# Tuning a nanobody against a bAvd-like protein

The target is a bAvd-like domain-containing protein from Bacillota, or possibly one domain of it.

Target sequence: MESNKSNLVIYQKYMELIEYTNNILRKYPKSETFALVKECKSTLYAGLRLLIYAIKAYQKNDKLKYLNELDTNLHILKVHIRLSYKYKYISMQNYQTWSSLITNICNMLGGWINSCQKR

Starting nanobody, numbered sequentially along the chain: QVQLVETGGGLVQPGGSLRLSCTASGFTFRLYLMNWVRQAPGKGLEWLSSITLDGFFLTYADSVKGRFTISRDNAKNTLYLQMNSLQPDDTAVYFCARTDFTGFKGTMAYWGQGTQVTVSS

This is the structural model for those sequences.
């Protein structure tokens, strides 16, 4: 991965999401380690993989495939966060901050998908 | 530039209802937690309600729980407060406010001009 990739805004925002998510998940009850915590981490890191594939893809159709899968993963993360708040594992401030990070990435991803489709 | 503009205030009889609106501009409204706050004559600010960016979770002060309903329409960049069973003690200037989170801390840094609600016979 080239050094210019680190300046990509969506990549930097995804790194912020990873850091925030790991910090919050440390505090969940042990009963969730192999349930909600596992599902959330799995979806988070699968999303990172999809983002890197999308960045590296040469062909427009491959790039769009990865971007659409990443968008789906982000929506799944939103469900995990809603459950986390409903189960009282996180505060309203945590929910707001975490959700805004994901939504901001979704907005940028939508712009990227639209840009790829115009060619 | 961030702008919040409240409308819908007015004079209403006790037991009546009123719907306040707050139109947002100059920022991506759907990313922010929004609040209603009021200030009665000669009194300090009283937080009333908050709503998360997506409208999924709401909180209310005990003084308005069951009577007031916060909502938002992110497509219209508008925050709402439905006020039912109004009493003279609800007489106040009503403000909408945006909460900014810097890191893990939230502050209500941006406010509207307010709209007057008067409940009297």
């Amino acid at each position: 991965m080239e050094s210019n990739k680190s300046n990509l805004v969506i990549y930097q925002k995804y790194m912020e999401l990873i850091e925030y998510t790991n910090n919050i998940l440390r505090k969940y009850p042990k009963s969730e380690t192999f349930a909600l915590v596992k599902e959330c981490k799995s979806t988070l890191y699968a999303g990172l993989r999809l983002l890197i594939y999308a960045i590296k893809a040469y062909q427009k159709n491959d790039k769009l495939k990865y971007l659409n899968e990443l968008d789906t993963n982000l929506h799944i993360l939103k469900v995990h966060i809603r459950l986390s708040y409903k189960y009282k594992y996180i505060s309203m401030q945590n929910y707001q901050t975490w959700s805004s990070l994901i939504t901001n990435i979704c907005n940028m991803l939508g712009g990227w998908i639209n840009s790829c489709q115009k060619r | 530039q961030v702008q919040l503009v409240e409308t819908g205030g007015g004079l209403v009889q006790p037991g009546g209802s009123l719907r306040l609106s707050c139109t947002a501009s100059g920022f991506t409204f759907r990313l922010y937690l929004m609040n209603w706050v009021r200030q009665a004559p000669g009194k300090g600010l009283e937080w009333l309600s908050s709503i998360t960016l997506d409208g999924f979770f709401l909180t209310y002060a005990d003084s308005v729980k069951g009577r007031f309903t916060i909502s938002r329409d992110n497509a219209k960049n508008t925050l709402y407060l439905q006020m039912n069973s109004l009493q003279p003690d609800d007489t106040a200037v009503y403000f909408c406010a945006r909460t900014d989170f810097t890191g893990f801390k939230g502050t209500m840094a941006y406010w509207g001009q307010g709209t007057q609600v008067t409940v009297s016979s």

Every structure here is modeled, and every statement about binding is a prediction drawn from those models rather than a measurement.

## 1. Leucine 53 to isoleucine

Changing leucine 53 to isoleucine in the nanobody's CDR2 loop is predicted to be strongly deleterious. Leu53 lies against the target's Gln96, Ser99 and Ser100, with a backbone hydrogen bond to Gln96, whereas the mutant has no reliable binding pose. Isoleucine is just as hydrophobic but branches closer to the backbone, which suggests that shape matters here.

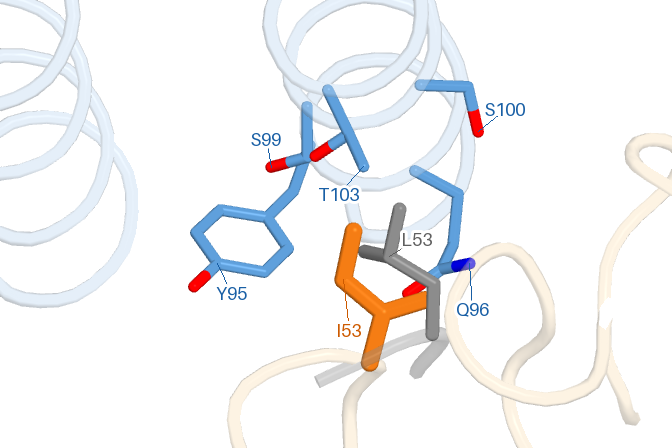
Leucine 53 to isoleucine, with the old side chain gray, the new one orange and target residues, including Gln96, Ser99 and Ser100, blue. Dashes in these pictures mark polar contacts in a single prediction; the text goes by what most predictions agree on, which may be fewer bonds.

## 2. Leucine 53 to lysine

With leucine 53 changed to lysine, computed binding drops sharply. The model cannot place the nanobody with confidence, perhaps because a long, charged side chain fits poorly against this uncharged stretch of target helix. The starting design remains the incumbent, the best design so far and the base for the next mutant.

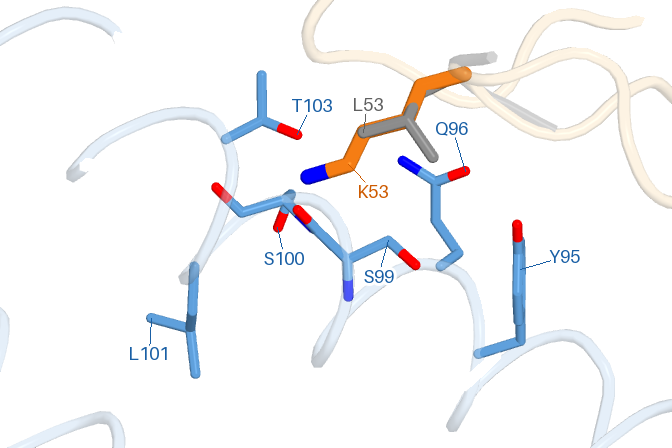
Leucine 53 to lysine, overlaid on the earlier pose beside target Gln96, Ser99 and Ser100.

## 3. Tyrosine 32 to asparagine, phenylalanine 56 to aspartate

This double mutant is far less likely to bind, by the model. In the incumbent, Tyr32 of CDR1 only grazes target Gln96, while Phe56 of CDR2 rests on target Arg82. Aspartate could in principle pair with that arginine, but no dependable pose emerges, and either mutation could be responsible.

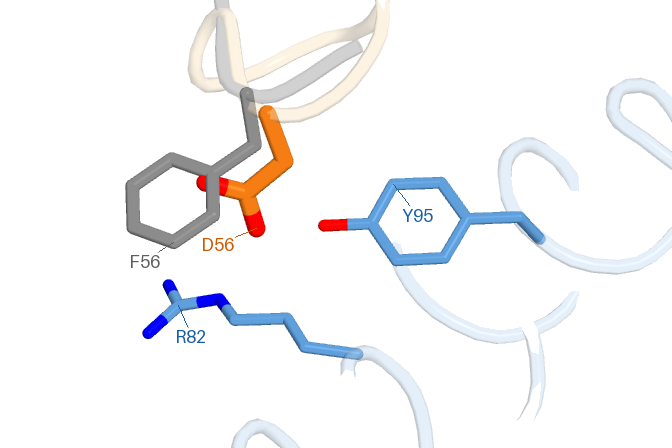
Phenylalanine 56 to aspartate, overlaid on the earlier pose near target Arg82 and Tyr95.

## 4. Tyrosine 32 to histidine, leucine 53 to glutamine

Together these mutations are predicted to destabilize the complex severely. Both original residues sit by target Gln96, with Leu53 much more closely engaged. Glutamine may be too long for that spot, although the mutant yields no trustworthy pose and the histidine could also contribute.

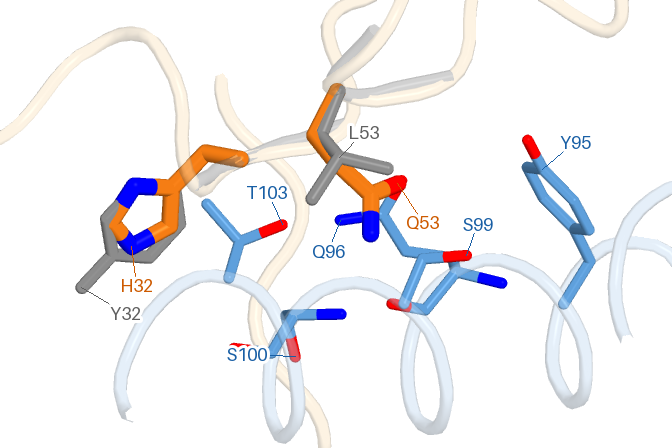
Leucine 53 to glutamine and tyrosine 32 to histidine, overlaid on the earlier pose by target Gln96, Ser99 and Ser100.

## 5. Leucine 53 to asparagine

Mutating leucine 53 to asparagine is predicted to be beneficial, and this mutant becomes the incumbent. Asn53 keeps the backbone hydrogen bond and packing with target Gln96, gives up the contact with Ser100, and adds hydrogen bonds to Ser99 and Thr103. Nearby, the nanobody's Asp54 gains a hydrogen bond to target Ser99, and its Arg30 settles against target Thr103.

Asparagine has roughly leucine's shape but ends in a neutral amide. It probably fits the same space while offering partners to the target's hydroxyl groups.

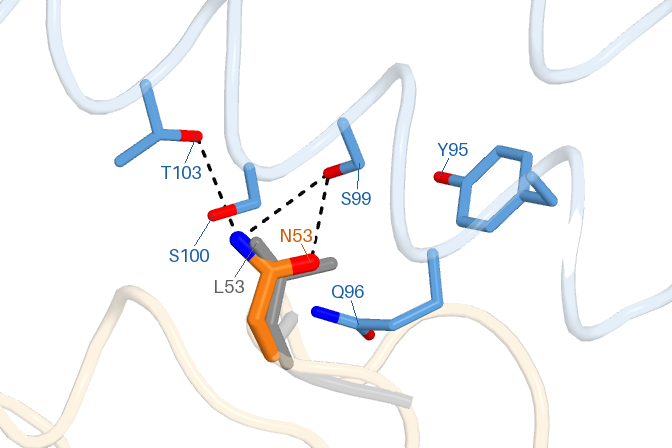
Leucine 53 to asparagine beside target Gln96, Ser99 and Thr103.

## 6. Phenylalanine 57 to aspartate, phenylalanine 104 to valine

The result is a much poorer predicted binder, with no convincing pose. The incumbent's Phe57, in CDR2, nestles among target Arg82, Tyr85 and Tyr95, whereas Phe104, in CDR3, just brushes target Gln93 and Asn94. Replacing the well-packed ring at 57 with a small charged group seems the likelier cause, though it is not tested alone.

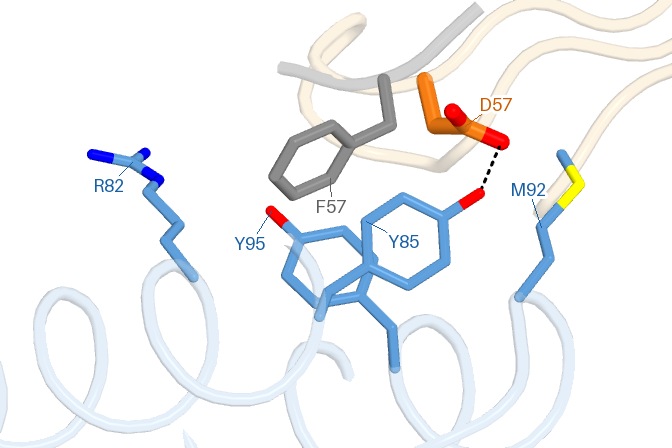
Phenylalanine 57 to aspartate among target Arg82, Tyr85, Met92 and Tyr95.

## 7. Leucine 31 to serine, aspartate 54 to asparagine, glycine 103 to alanine

Computed binding falls steeply for this trio, and the pose becomes uncertain. Before the change, Leu31 of CDR1 makes backbone hydrogen bonds to target Gln96 and Ser100 and leans on Thr103 and Asn104. The nanobody's Asp54 hydrogen-bonds to target Tyr95 and Ser99, while its Gly103 has no lasting contact. Serine may sacrifice packing and asparagine may weaken the hydrogen bonds, but the effects cannot be separated.

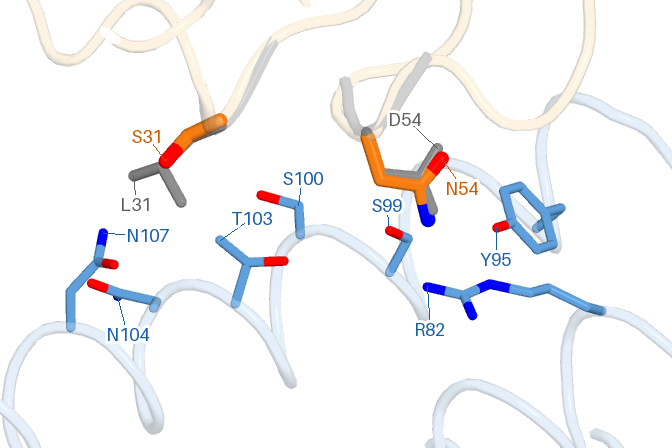
Leucine 31 to serine and aspartate 54 to asparagine, overlaid on the earlier pose near target Tyr95, Ser99, Thr103 and Asn104.

## 8. Threonine 52 to phenylalanine

Threonine 52 to phenylalanine is predicted to be highly deleterious. This small CDR2 residue tucks against target Met92 and Tyr95, and with phenylalanine the model finds no settled arrangement. The ring is probably too bulky for the space.

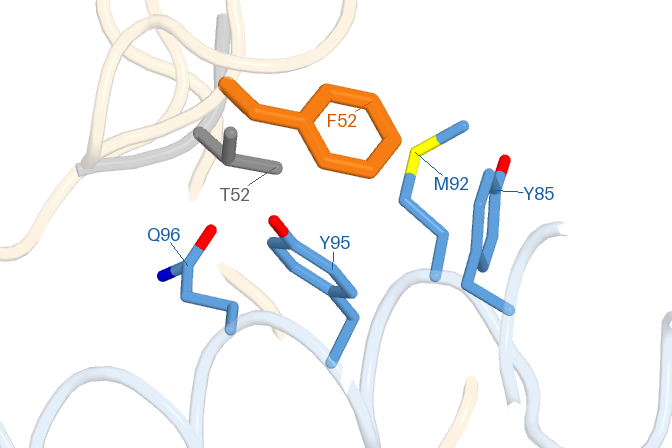
Threonine 52 to phenylalanine next to target Met92 and Tyr95.

## 9. Leucine 58 to serine, phenylalanine 104 to glycine

This pair is predicted to stabilize the complex, and both mutations are carried forward. Where Phe104 only skimmed the target, Gly104 makes a backbone hydrogen bond to target Gln93. In CDR2, Leu58 had no persistent contact and Ser58 lightly touches target Met92, while the nanobody's Leu33 loses its packing on that methionine.

Glycine's flexibility may let the CDR3 backbone approach more closely, though the serine could share the credit.

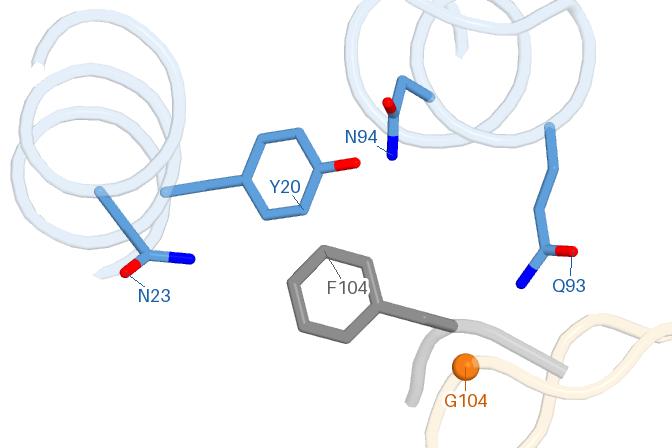
Phenylalanine 104 to glycine near target Tyr20, Asn23, Gln93 and Asn94.

## 10. Arginine 30 to leucine, aspartate 54 to threonine, phenylalanine 101 to tyrosine

By the model, this mutant is much less likely to bind. The incumbent's Arg30, in CDR1, lies along target Thr103 and Asn107 and hydrogen-bonds to the latter. Its Asp54 bonds to target Tyr95 and Ser99, and its Phe101, in CDR3, covers target Gln93 and Gln96. Disrupted hydrogen bonding is plausible, but there is no credible new pose to show which change matters.

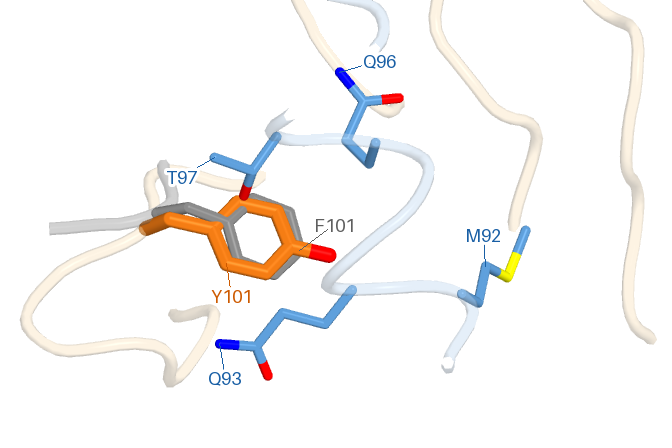
Phenylalanine 101 to tyrosine, overlaid on the earlier pose beside target Gln93 and Gln96.

## 11. Serine 50 to methionine, phenylalanine 56 to leucine

Computed binding goes down with these CDR2 mutations. Met50 packs against target Met92, which Ser50 hardly reached, and Leu56 still rests on target Arg82. However, the nanobody's Asn53 loses its packing on target Ser99 and its hydrogen bond to Thr103. The mutations may shift the loop, so that a gain in one place costs more elsewhere.

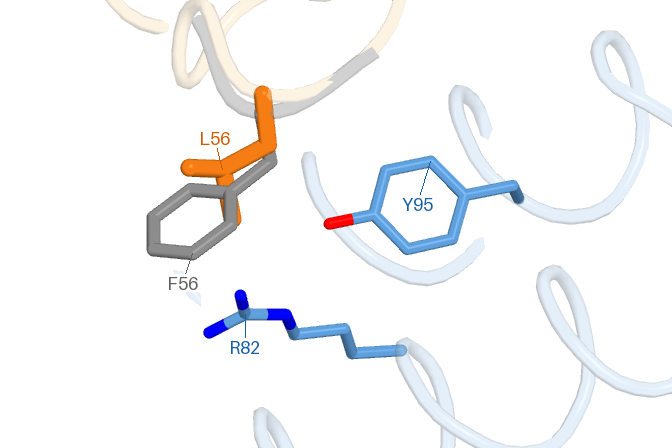
Phenylalanine 56 to leucine by target Arg82 and Tyr95.

## 12. Asparagine 53 to histidine, phenylalanine 56 to aspartate

The combination is predicted to destabilize the complex greatly. Asp56 stays against target Arg82 and adds a salt bridge to it. His53 keeps the bonds to target Gln96 and Ser99 and touches Ser100, but lacks the bond to Thr103.

The nanobody's Arg30 also comes off target Thr103, and its Leu31 and Asp54 lose their hydrogen bonds to target Ser100 and Ser99, respectively. A new salt bridge apparently cannot make up for a loosened network along the helix.

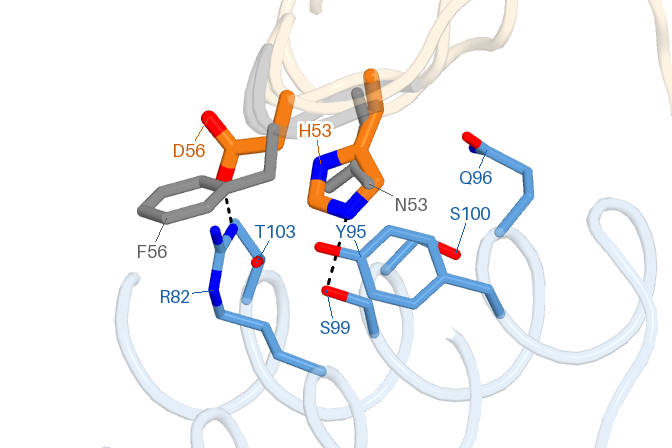
Asparagine 53 to histidine and phenylalanine 56 to aspartate, with target Arg82, Gln96, Ser99 and Thr103.

## 13. Phenylalanines 56 and 57 to tryptophan, threonine 59 to leucine

These mutations are predicted to be roughly neutral, so the incumbent stays. Trp56 still meets target Arg82, and Leu59 takes over threonine's contact with target Met92. Trp57 retains target Tyr85, Lys86 and Tyr95 but not Arg82. This part of CDR2 seems to accept larger rings without profiting from them.

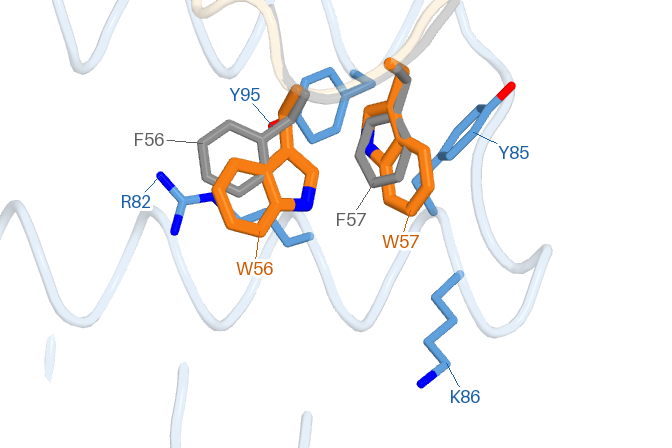
Phenylalanines 56 and 57 to tryptophan, against target Arg82, Tyr85, Lys86 and Tyr95.

## 14. Leucine 31 to lysine, asparagine 53 to aspartate

This mutant is a far poorer predicted binder. Lys31 hydrogen-bonds to target Asn104 but forfeits leucine's backbone bonds and packing. Asp53 bonds to target Gln96 and Ser99 but not Thr103. Elsewhere the nanobody's Leu33 regains target Met92, while its Arg30 leaves target Thr103 and its Asp54 loses the bond to target Ser99.

Charged aspartate lacks asparagine's side-chain hydrogen bond donor and may repel neighboring Asp54, although the lysine could be equally costly.

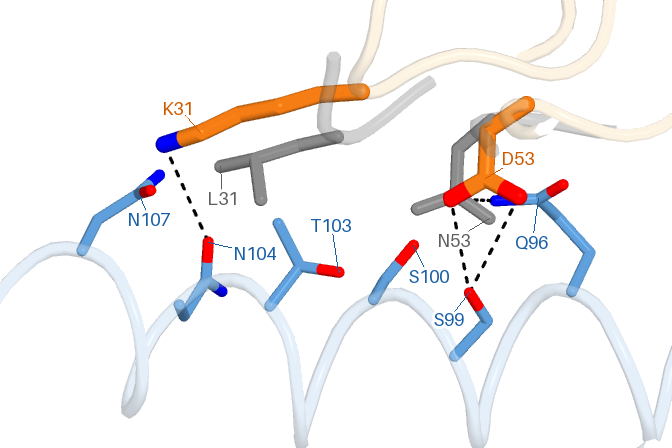
Asparagine 53 to aspartate and leucine 31 to lysine, along target Gln96, Ser99, Thr103 and Asn104.

## 15. Arginine 30 to serine, leucine 31 to isoleucine, threonine 102 to serine

Computed binding is about unchanged, and the mutations are not kept. Ser30 loses arginine's packing but preserves the hydrogen bond to target Asn107, and Ile31 reproduces leucine's contacts. CDR3 position 102 has no steady contact in either form. Arginine's length and charge therefore look dispensable.

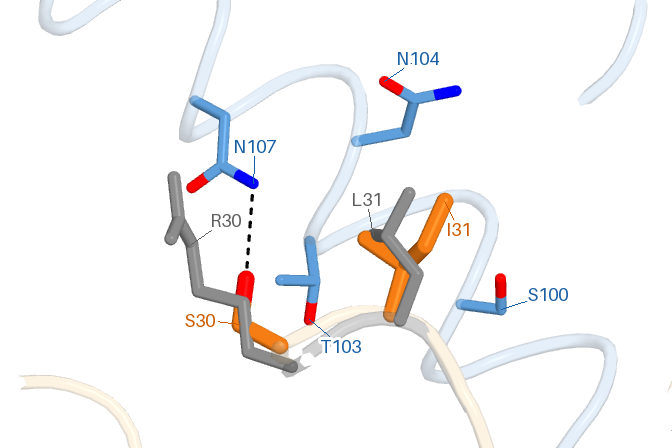
Leucine 31 to isoleucine and arginine 30 to serine, beside target Ser100, Thr103, Asn104 and Asn107.

## 16. Arginine 30 to glycine, asparagine 53 to arginine, threonine 59 to leucine

This set is predicted to be severely deleterious. The nanobody adopts a different pose, in which Gly30 has no stable contact, Arg53 meets target Gln12, and Leu59 trades target Met92 for Lys5 and Leu8. These contacts more likely reflect the loss of the original fit than a useful alternative site.

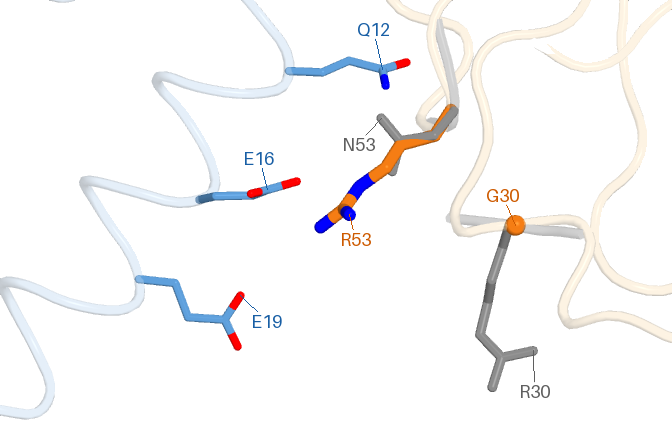
Asparagine 53 to arginine and arginine 30 to glycine, with the old binder overlaid on the new pose near target Gln12, Glu16 and Glu19.

## 17. Asparagine 53 to arginine

On its own, asparagine 53 to arginine sends computed binding far down. The bonds to target Gln96, Ser99 and Thr103 give way to an unresolved pose. As with lysine, a long cationic side chain seems not to fit, which could suffice to explain the previous mutant.

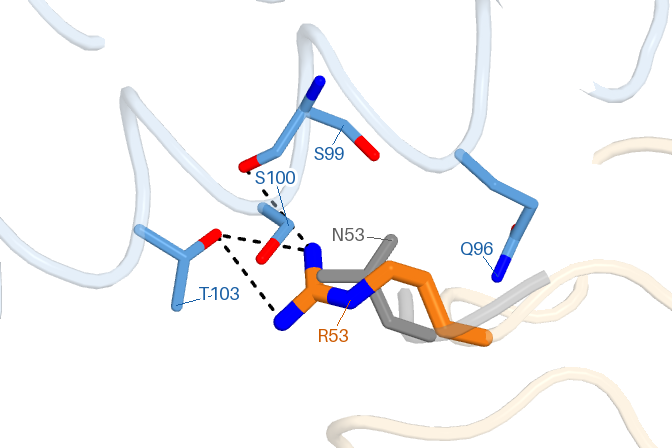
Asparagine 53 to arginine by target Gln96, Ser99, Ser100 and Thr103.

## 18. Arginine 30 to asparagine, serine 58 to threonine, threonine 102 to serine

This mutant is a better predicted binder and replaces the incumbent. Asn30 holds the hydrogen bond to target Asn107 without arginine's packing. Thr58 grazes target Met92 as serine did, and the nanobody's Ser102 makes no steady contact. The contacts do not explain the gain, and no single mutation can be credited.

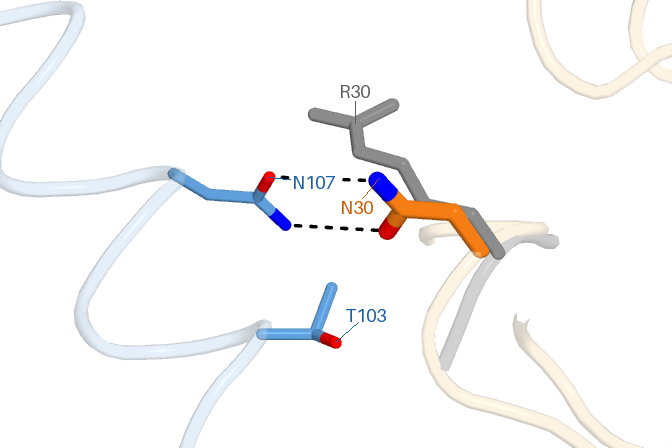
Arginine 30 to asparagine next to target Thr103 and Asn107.

## What this target wants

Mutant 18 is the best design overall, with a confidently modeled interface and far better predicted binding than the start. It carries arginine 30 to asparagine, leucine 53 to asparagine, leucine 58 to threonine, threonine 102 to serine and phenylalanine 104 to glycine.

Final sequence: QVQLVETGGGLVQPGGSLRLSCTASGFTFNLYLMNWVRQAPGKGLEWLSSITNDGFFTTYADSVKGRFTISRDNAKNTLYLQMNSLQPDDTAVYFCARTDFSGGKGTMAYWGQGTQVTVSS

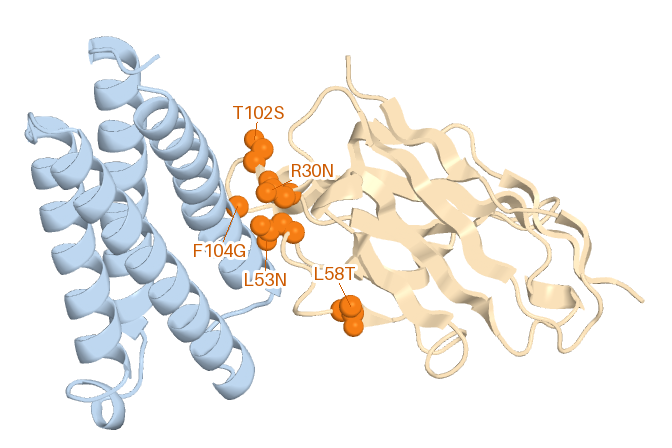
The final complex, with the target pale blue, the nanobody pale orange and side chains that differ from the start as orange spheres.

The predictions favor a close polar fit along the target helix from Gln96 to Asn107. The clearest preference is for a compact, neutral asparagine at nanobody position 53, bonding to target Gln96, Ser99 and Thr103. Around it, the favored nanobodies have aspartate at 54, leucine or isoleucine at 31, and a residue at 30 that can hydrogen-bond to target Asn107.

They also keep aromatic rings at 56 and 57 against the target patch formed by Arg82, Tyr85, Lys86 and Tyr95, and a small threonine at 52 beside target Met92. In CDR3, Phe101 covers target Gln93 and Gln96, while Gly104 offers a backbone hydrogen bond to the former.

The predictions disfavor isoleucine, lysine or arginine at 53 and a bulky ring at 52. Less certainly, because they come with other mutations, they disfavor aspartate at 56 or 57 and serine or lysine at 31. Even a new salt bridge or extra packing goes with poorer computed binding when the hydrogen bonds around position 53 are disturbed.